# Design review: a minibinder against ketosteroid isomerase

The target is a ketosteroid isomerase from Pseudomonadota.

Target sequence: MRKLLLAAAIALTTFATFSLAQPAVAAETGPAAEEQAIRGIHERMAGLVQARDAGAIKQLYAGDAVLMAPGEKAVVGNEAIGARWARQFGLQDLKFSLRTEQLIVSASGDLAHDRGTYDFAATLRQSPINDTGKYVLVWQKIDGQWKIIADIFNSDPAPAAK

The binder is a helical miniprotein of 76 residues.

Starting sequence: EKKKKEITKEELEKFLRRFEKELKNYSGGTYDEAEDLFYDALEELNDKGFSDESVNYVYFEARSIFYSILREAENQ

In silico complex, binder last:
């Protein structure tokens, strides 16, 4: 089967039978465009967390999405996931970011594997709170919009408890 | 400058067991009140001279317990 079309692969038009004029519209949503769309959502998600906008964060998740945090039962549904995000909003100076290490969109353009690292920082009363770790997000394109359907993460442990 | 100490595994386990017990006994209060109990327990570690790294570590371990207990209470 055909791998991702790279710029170098464009010179090989031997599969033109699937790429006549009508595919130009479909080809505009190819893997590179979908990757850029998901990366744009990462930037928006970081901003929404820092703005403490649980309602908007909830909308990044599919209605039946699952969040799997370490040491917790799975949180099912975007309402419950938004509420769990909001429980962190009692912290001061909230900062959050995602850094993608690998993002792979399916050939059909409707499912994506997204793996990387996250950084979370806040202040609890007088104490700094920091967490750096790794995540996997599974995305599905639902009604033309990318939604998170599965979210799993875990922190890198502090070495203090030996 | 305070002399900072690092929490041991035994101290962490003792803290978490006590924290879980206290939160379960608190189940009749509001979220904000339970959150204050959680934050106050962590601030006690700071007052006892534990390092920021130790307090941070305990925060994430205890938070998992805190959220689990709150979700159970909300389902009643």
């Amino acid at each position: 089967m055909r791998k991702l079309l790279l710029a170098a692969a464009i010179a090989l038009t031997t599969f033109a039978t699937f790429s006549l004029a009508q595919p130009a519209v479909a080809a505009e949503t190819g893997p590179a465009a979908e990757e850029q769309a998901i990366r744009g959502i990462h930037e928006r998600m970081a901003g929404l967390v820092q703005a403490r906008d649980a309602g908007a964060i909830k909308q990044l998740y599919a209605g039946d999405a699952v969040l799997m945090a370490p040491g917790e039962k799975a949180v099912v549904g975007n309402e419950a996931i938004g509420a769990r995000w909001a429980r962190q909003f009692g912290l001061q100076d909230l900062k959050f970011s995602l850094r993608t290490e690998q993002l792979i969109v399916s050939a059909s353009g409707d499912l994506a594997h997204d793996r990387g690292t996250y950084d979370f920082a806040a202040t609890l009363r007088q104490s700094p709170i920091n967490d750096t770790g790794k995540y996997v997000l599974v995305w599905q394109k639902i009604d033309g919009q990318w939604k998170i359907i599965a979210d799993i993460f875990n922190s890198d442990p502090a070495p203090a408890a030996k | 400058e305070k002399k900072k100490k690092e929490i041991t595994k035994e101290e962490l386990e003792k803290f978490l067991r006590r924290f879980e017990k206290e939160l379960k006994n608190y189940s009749g209060g509001t979220y904000d009140e339970a959150e204050d109990l959680f934050y106050d327990a962590l601030e006690e570690l700071n007052d006892k001279g534990f390092s920021d790294e130790s307090v941070n570590y305990v925060y994430f371990e205890a938070r998992s317990i805190f959220y689990s207990i709150l979700r159970e209470a909300e389902n009643q």

The site on the target includes a loop from P70 to V75, a helix bearing R84, R87 and Q88, the nearby G90 and L91, and a stretch of strand and loop from L124 to D131. The binder meets it with helices 2 and 3.

All structures and binding effects described here are predicted by computation, not measured in a laboratory. Each mutant is made from and compared with the current lead, which at first is the starting design.

## 1. V55S

What happens to predicted binding with V55S is that it drops sharply. Binder V55, on helix 3, only grazes target S127, yet with serine there the binder cannot be placed reliably. So faint a contact does not explain the loss. Valine's hydrophobic bulk may instead support the binder's own fold.

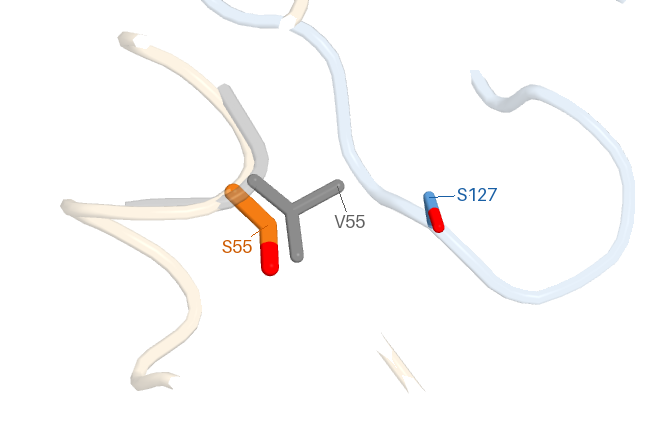
V55S beside target S127, with the old side chain in gray, the new one in orange and target residues in blue. Throughout, dashed lines are the polar contacts of just the one model drawn; some don't hold up in repeat predictions, and the text doesn't count them.

## 2. E43Y

What is modeled in this case is E43Y, and it appears to impair binding severely. Binder E43, on helix 2, lies lightly against target L124 through S127, and the mutant has no trustworthy bound position. A bulky ring may fit poorly here, and it also removes a negative charge near target R125.

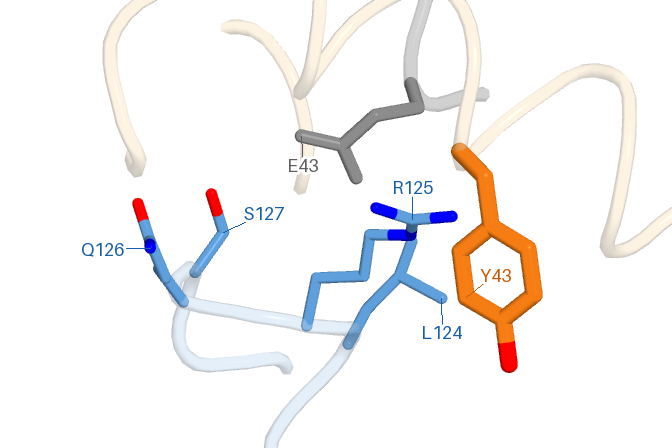
E43Y with target L124, R125, Q126 and S127.

## 3. S68N

The predicted binding outlook for S68N is positive. Binder S68, on helix 3, just brushes target G71 and E72, whereas asparagine hydrogen-bonds to the backbone of target G71 and K73. Its longer amide side chain plausibly reaches loop atoms that serine cannot.

The gain comes even though binder R71 loses its own bond to the K73 backbone and sits nearer target R84 and R87, and binder F60 leaves target F120. This mutant becomes the current lead.

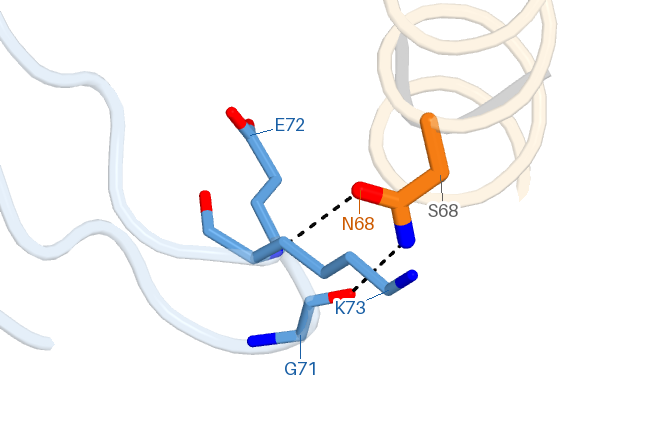
S68N with target G71, E72 and K73.

## 4. D52N

As a result of D52N, predicted affinity is neither gained nor lost. Aspartate and asparagine at this helix 3 position both rest against target P128. They are similar in shape, which suggests that the contact does not need a negative charge. The current lead keeps D52.

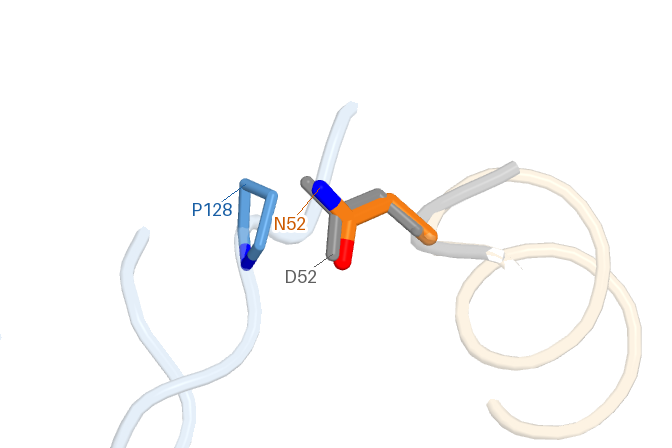
D52N beside target P128.

## 5. N56T

With N56T, predicted binding goes down steeply. Binder N56, on helix 3, lies against target I129 and N130 and hydrogen-bonds to the N130 backbone. The threonine mutant yields no dependable complex. Threonine is shorter and branches close to the main chain, so it may be unable to meet this strand as the amide does.

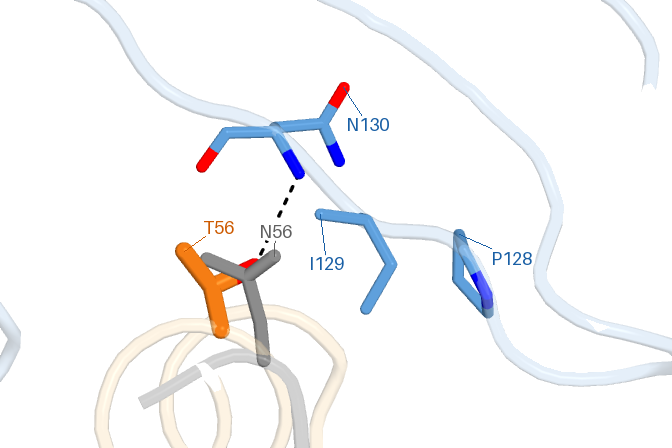
N56T with target P128, I129 and N130.

## 6. N46V

The modeled replacement N46V appears to leave binding unaffected. Binder N46, on helix 2, skims target Q126 and S127, while valine skims only S127. Elsewhere, binder Y59 gains contact with target L91, and binder E43 loses a hydrogen bond to S127. The amide at position 46 seems dispensable, but the replacement is not carried forward.

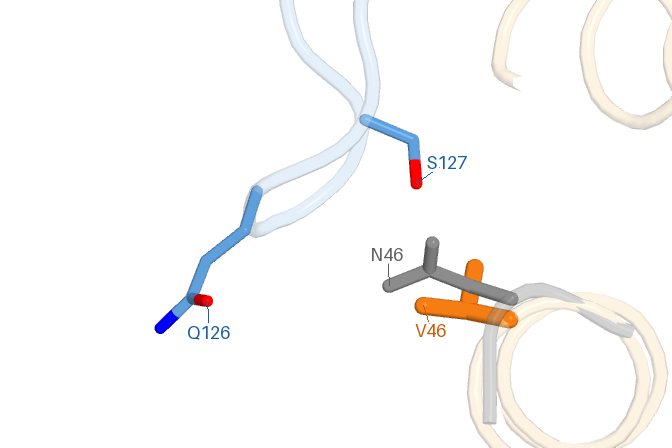
N46V with target Q126 and S127.

## 7. R71S

For R71S, the predicted binding outlook is neutral. Binder R71, on helix 3, forms a salt bridge with target E72 but also sits close to the positive target residues R84 and R87. Serine makes no lasting contact. Giving up the attraction and the repulsion together may roughly balance out, and R71 stays.

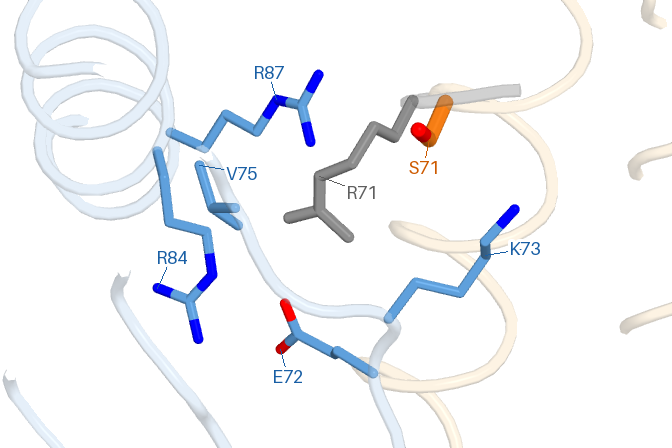
R71S with target E72, K73, V75, R84 and R87.

## 8. N46L

As a result of N46L, much predicted affinity is lost. Leucine presses on target S127, which asparagine only skims, and the binder shifts. Binder D36 and D40 lose their salt bridges to target R125, and binder Y31 loses its bond to the target R87 backbone.

New hydrogen bonds from binder D52 to target S127 and from binder R71 to the target K73 backbone do not compensate. Since valine is tolerated, the likely problem is leucine's longer reach rather than its hydrophobicity.

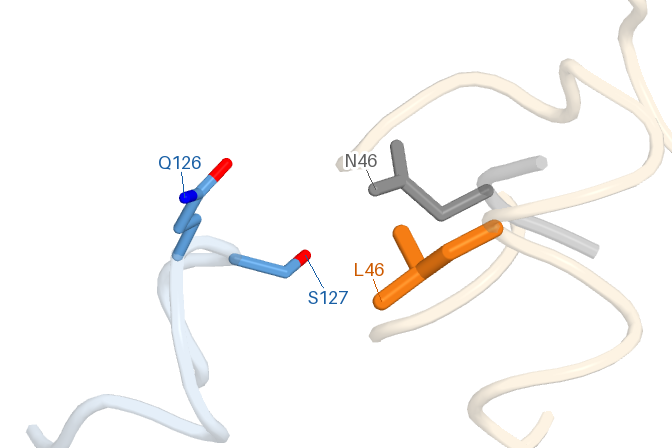
N46L with target Q126 and S127.

## 9. F60H

What happens with F60H is that computed binding falls a long way. Binder F60, on helix 3, covers target I129, N130 and D131. Histidine keeps the D131 contact and hydrogen-bonds to the N130 backbone, but no longer lies against I129.

Binder R63 trades its bond to target Q88 for a salt bridge with target D131 and a bond to target S155. These polar gains apparently cannot replace the larger, nonpolar phenyl ring.

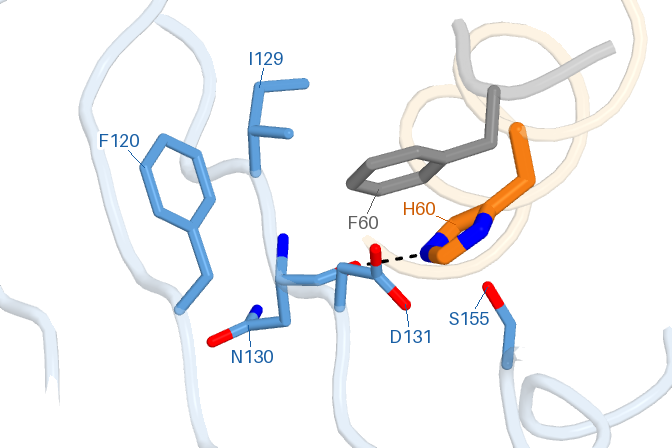
F60H with target F120, I129, N130, D131 and S155.

## 10. D40A

Modeled next is D40A, which appears to impair binding. Binder D40, on helix 2, forms a salt bridge with target R125 that alanine cannot make. Binder D36 loses its bridge to R125 as well, and binder Y31 its bond to the target R87 backbone.

Binder E43 switches from target S127 to pair with R125, without making up the loss. D40 probably helps hold this arginine against the acidic face of the helix.

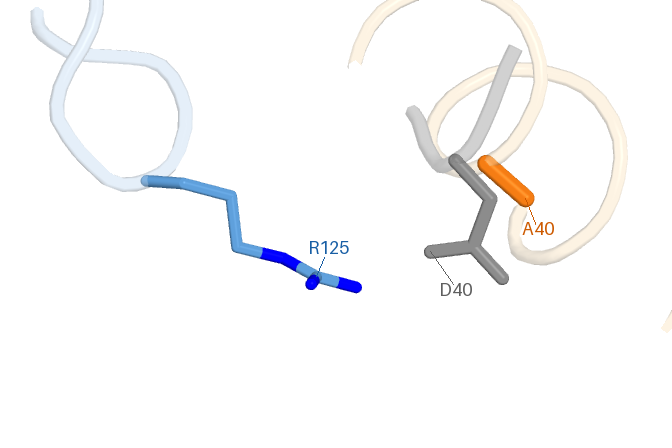
D40A beside target R125.

## 11. Y67L

The computed outlook for Y67L is essentially unchanged binding. On binder helix 3, leucine lies against target E72, R84 and R87 just as tyrosine does, and binder Y59 picks up target L91. Neither the ring nor its hydroxyl seems necessary for this contact. The current lead is unchanged.

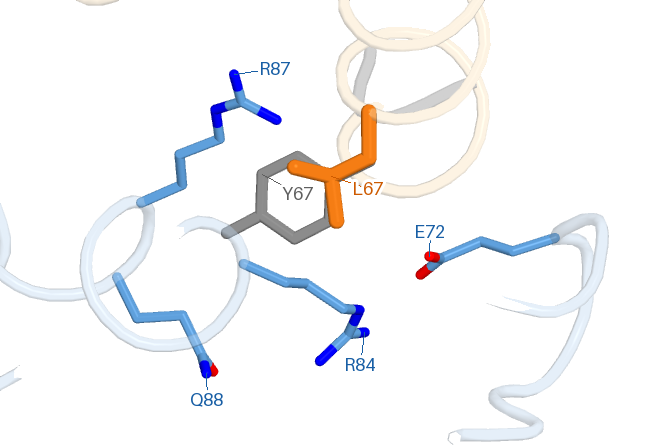
Y67L with target E72, R84, R87 and Q88.

## 12. Y31F

Y31F brings neither a gain nor a loss in predicted affinity. Binder Y31, on helix 2, rests on target R87 and hydrogen-bonds to its backbone. Phenylalanine keeps the packing but has no hydroxyl for the bond.

Binder Y67 now bonds to that backbone and binder Y59 contacts target L91, which may offset the loss. Y31 is retained.

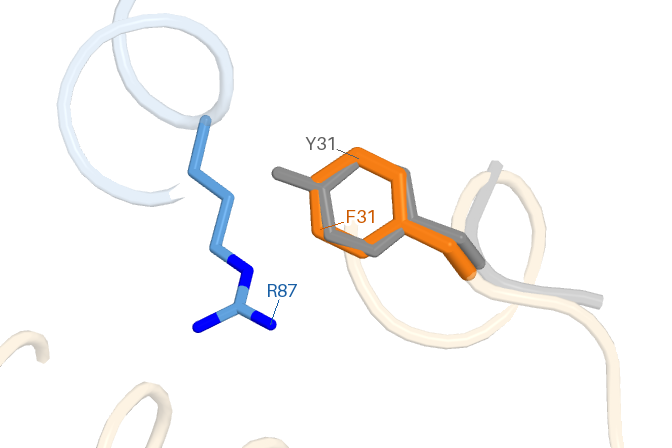
Y31F beside target R87.

## 13. D52R

With D52R, predicted binding goes down. Binder R52 rests on target P128 as aspartate does, so the contacts do not account for the decline. Given that neutral asparagine is tolerated, arginine's length or positive charge is a more plausible cause than removal of the acid.

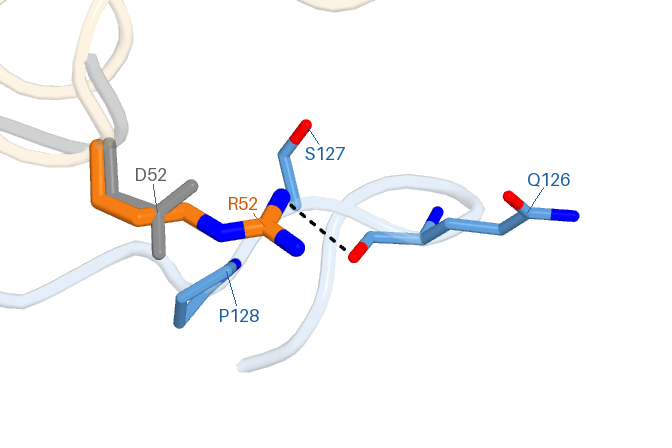
D52R with target Q126, S127 and P128.

## 14. Y67E

What is modeled here is Y67E, and it appears to enhance binding. Glutamate keeps tyrosine's packing against target E72, R84 and R87 and adds a salt bridge with R87. Leucine offers the same packing without benefit, so the charge is the likely advantage, despite the nearby negative charge of target E72.

Binder Y59 also gains target L91, and binder R71 recovers its bond to the target K73 backbone, while binder R63 loses its bond to target Q88. This mutant, carrying S68N and Y67E, becomes the current lead.

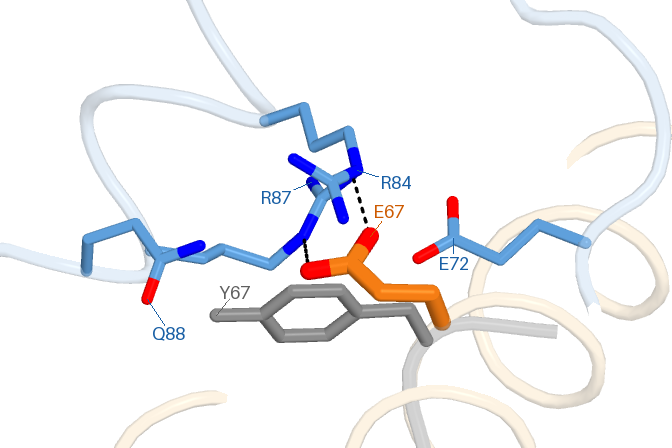
Y67E with target E72, R84, R87 and Q88.

## 15. N56T

The predicted binding outlook for N56T, now made alongside E67, is strongly negative. This time a complex is modeled. Threonine preserves asparagine's bond to the target N130 backbone, adds one to the P128 backbone and contacts I129, and binder L70 meets target R87.

However, binder D36 loses its salt bridge with target R125, and binder Y39 comes away from target G90 and L91. Threonine may satisfy the strand only at the expense of how helix 2 sits.

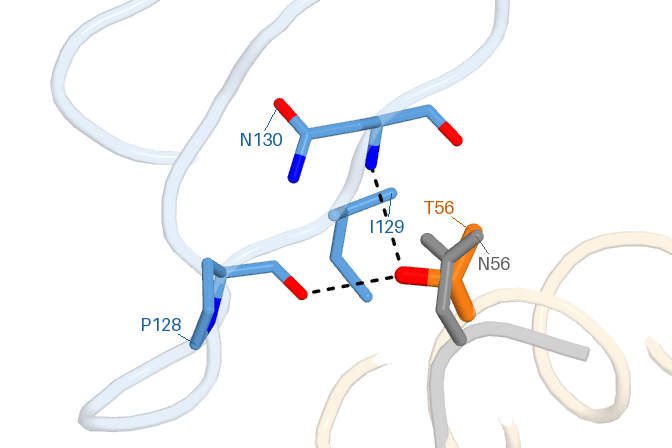
N56T with target P128, I129 and N130.

## 16. V55I

As a result of V55I, expected affinity stays about level. Isoleucine grazes target S127 as valine does, while binder E43 loses its packing on target R125. Set beside the serine result, this suggests that binder position 55 needs a branched hydrophobic side chain more than a target contact. V55 remains.

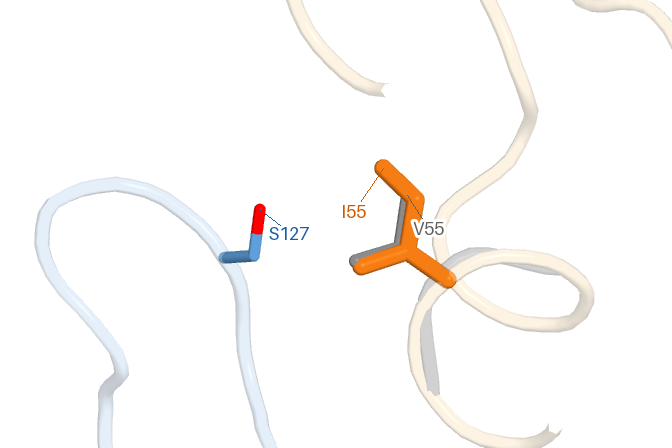
V55I beside target S127.

## What the predictions favor

The best design carries S68N and Y67E. It is predicted to bind far better than the starting design, with a confidently modeled interface.

Final sequence: EKKKKEITKEELEKFLRRFEKELKNYSGGTYDEAEDLFYDALEELNDKGFSDESVNYVYFEARSIFENILREAENQ

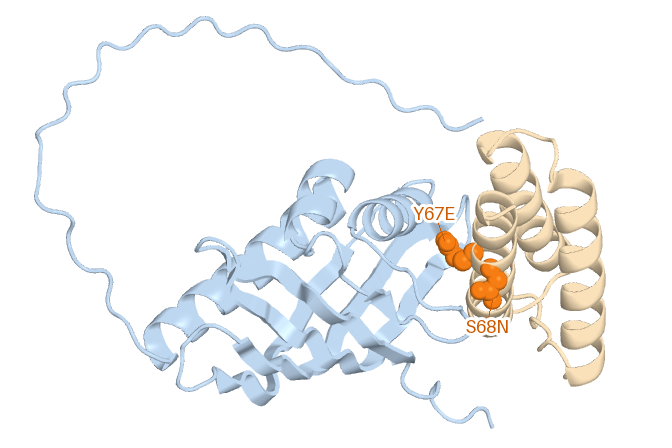
The final complex, with the target in pale blue, the binder in pale orange and the side chains that differ from the start as orange spheres.

On binder helix 3, the predictions favor glutamate at 67 to pair with target R87, and asparagine at 68 to bond with the backbone of target G71 and K73. They favor keeping N56 against the target N130 backbone and the nonpolar F60 over target I129 through D131.

On helix 2, they favor an acidic face of D36, D40 and E43 toward target R125. Binder Y39 and Y59 cover target L91 and L124 in the final model, though neither is tested by replacement.

Binder position 55 suits valine or isoleucine, while 46 and 52 suit compact side chains. Y31 tolerates phenylalanine and R71 tolerates serine, at least while position 67 is tyrosine.

The predictions argue against removing the acid at 40, placing tyrosine at 43, leucine at 46 or arginine at 52, and using serine at 55, threonine at 56 or histidine at 60. A new hydrogen bond is not enough by itself to raise predicted affinity when it comes at the cost of established packing or the salt bridges to target R125.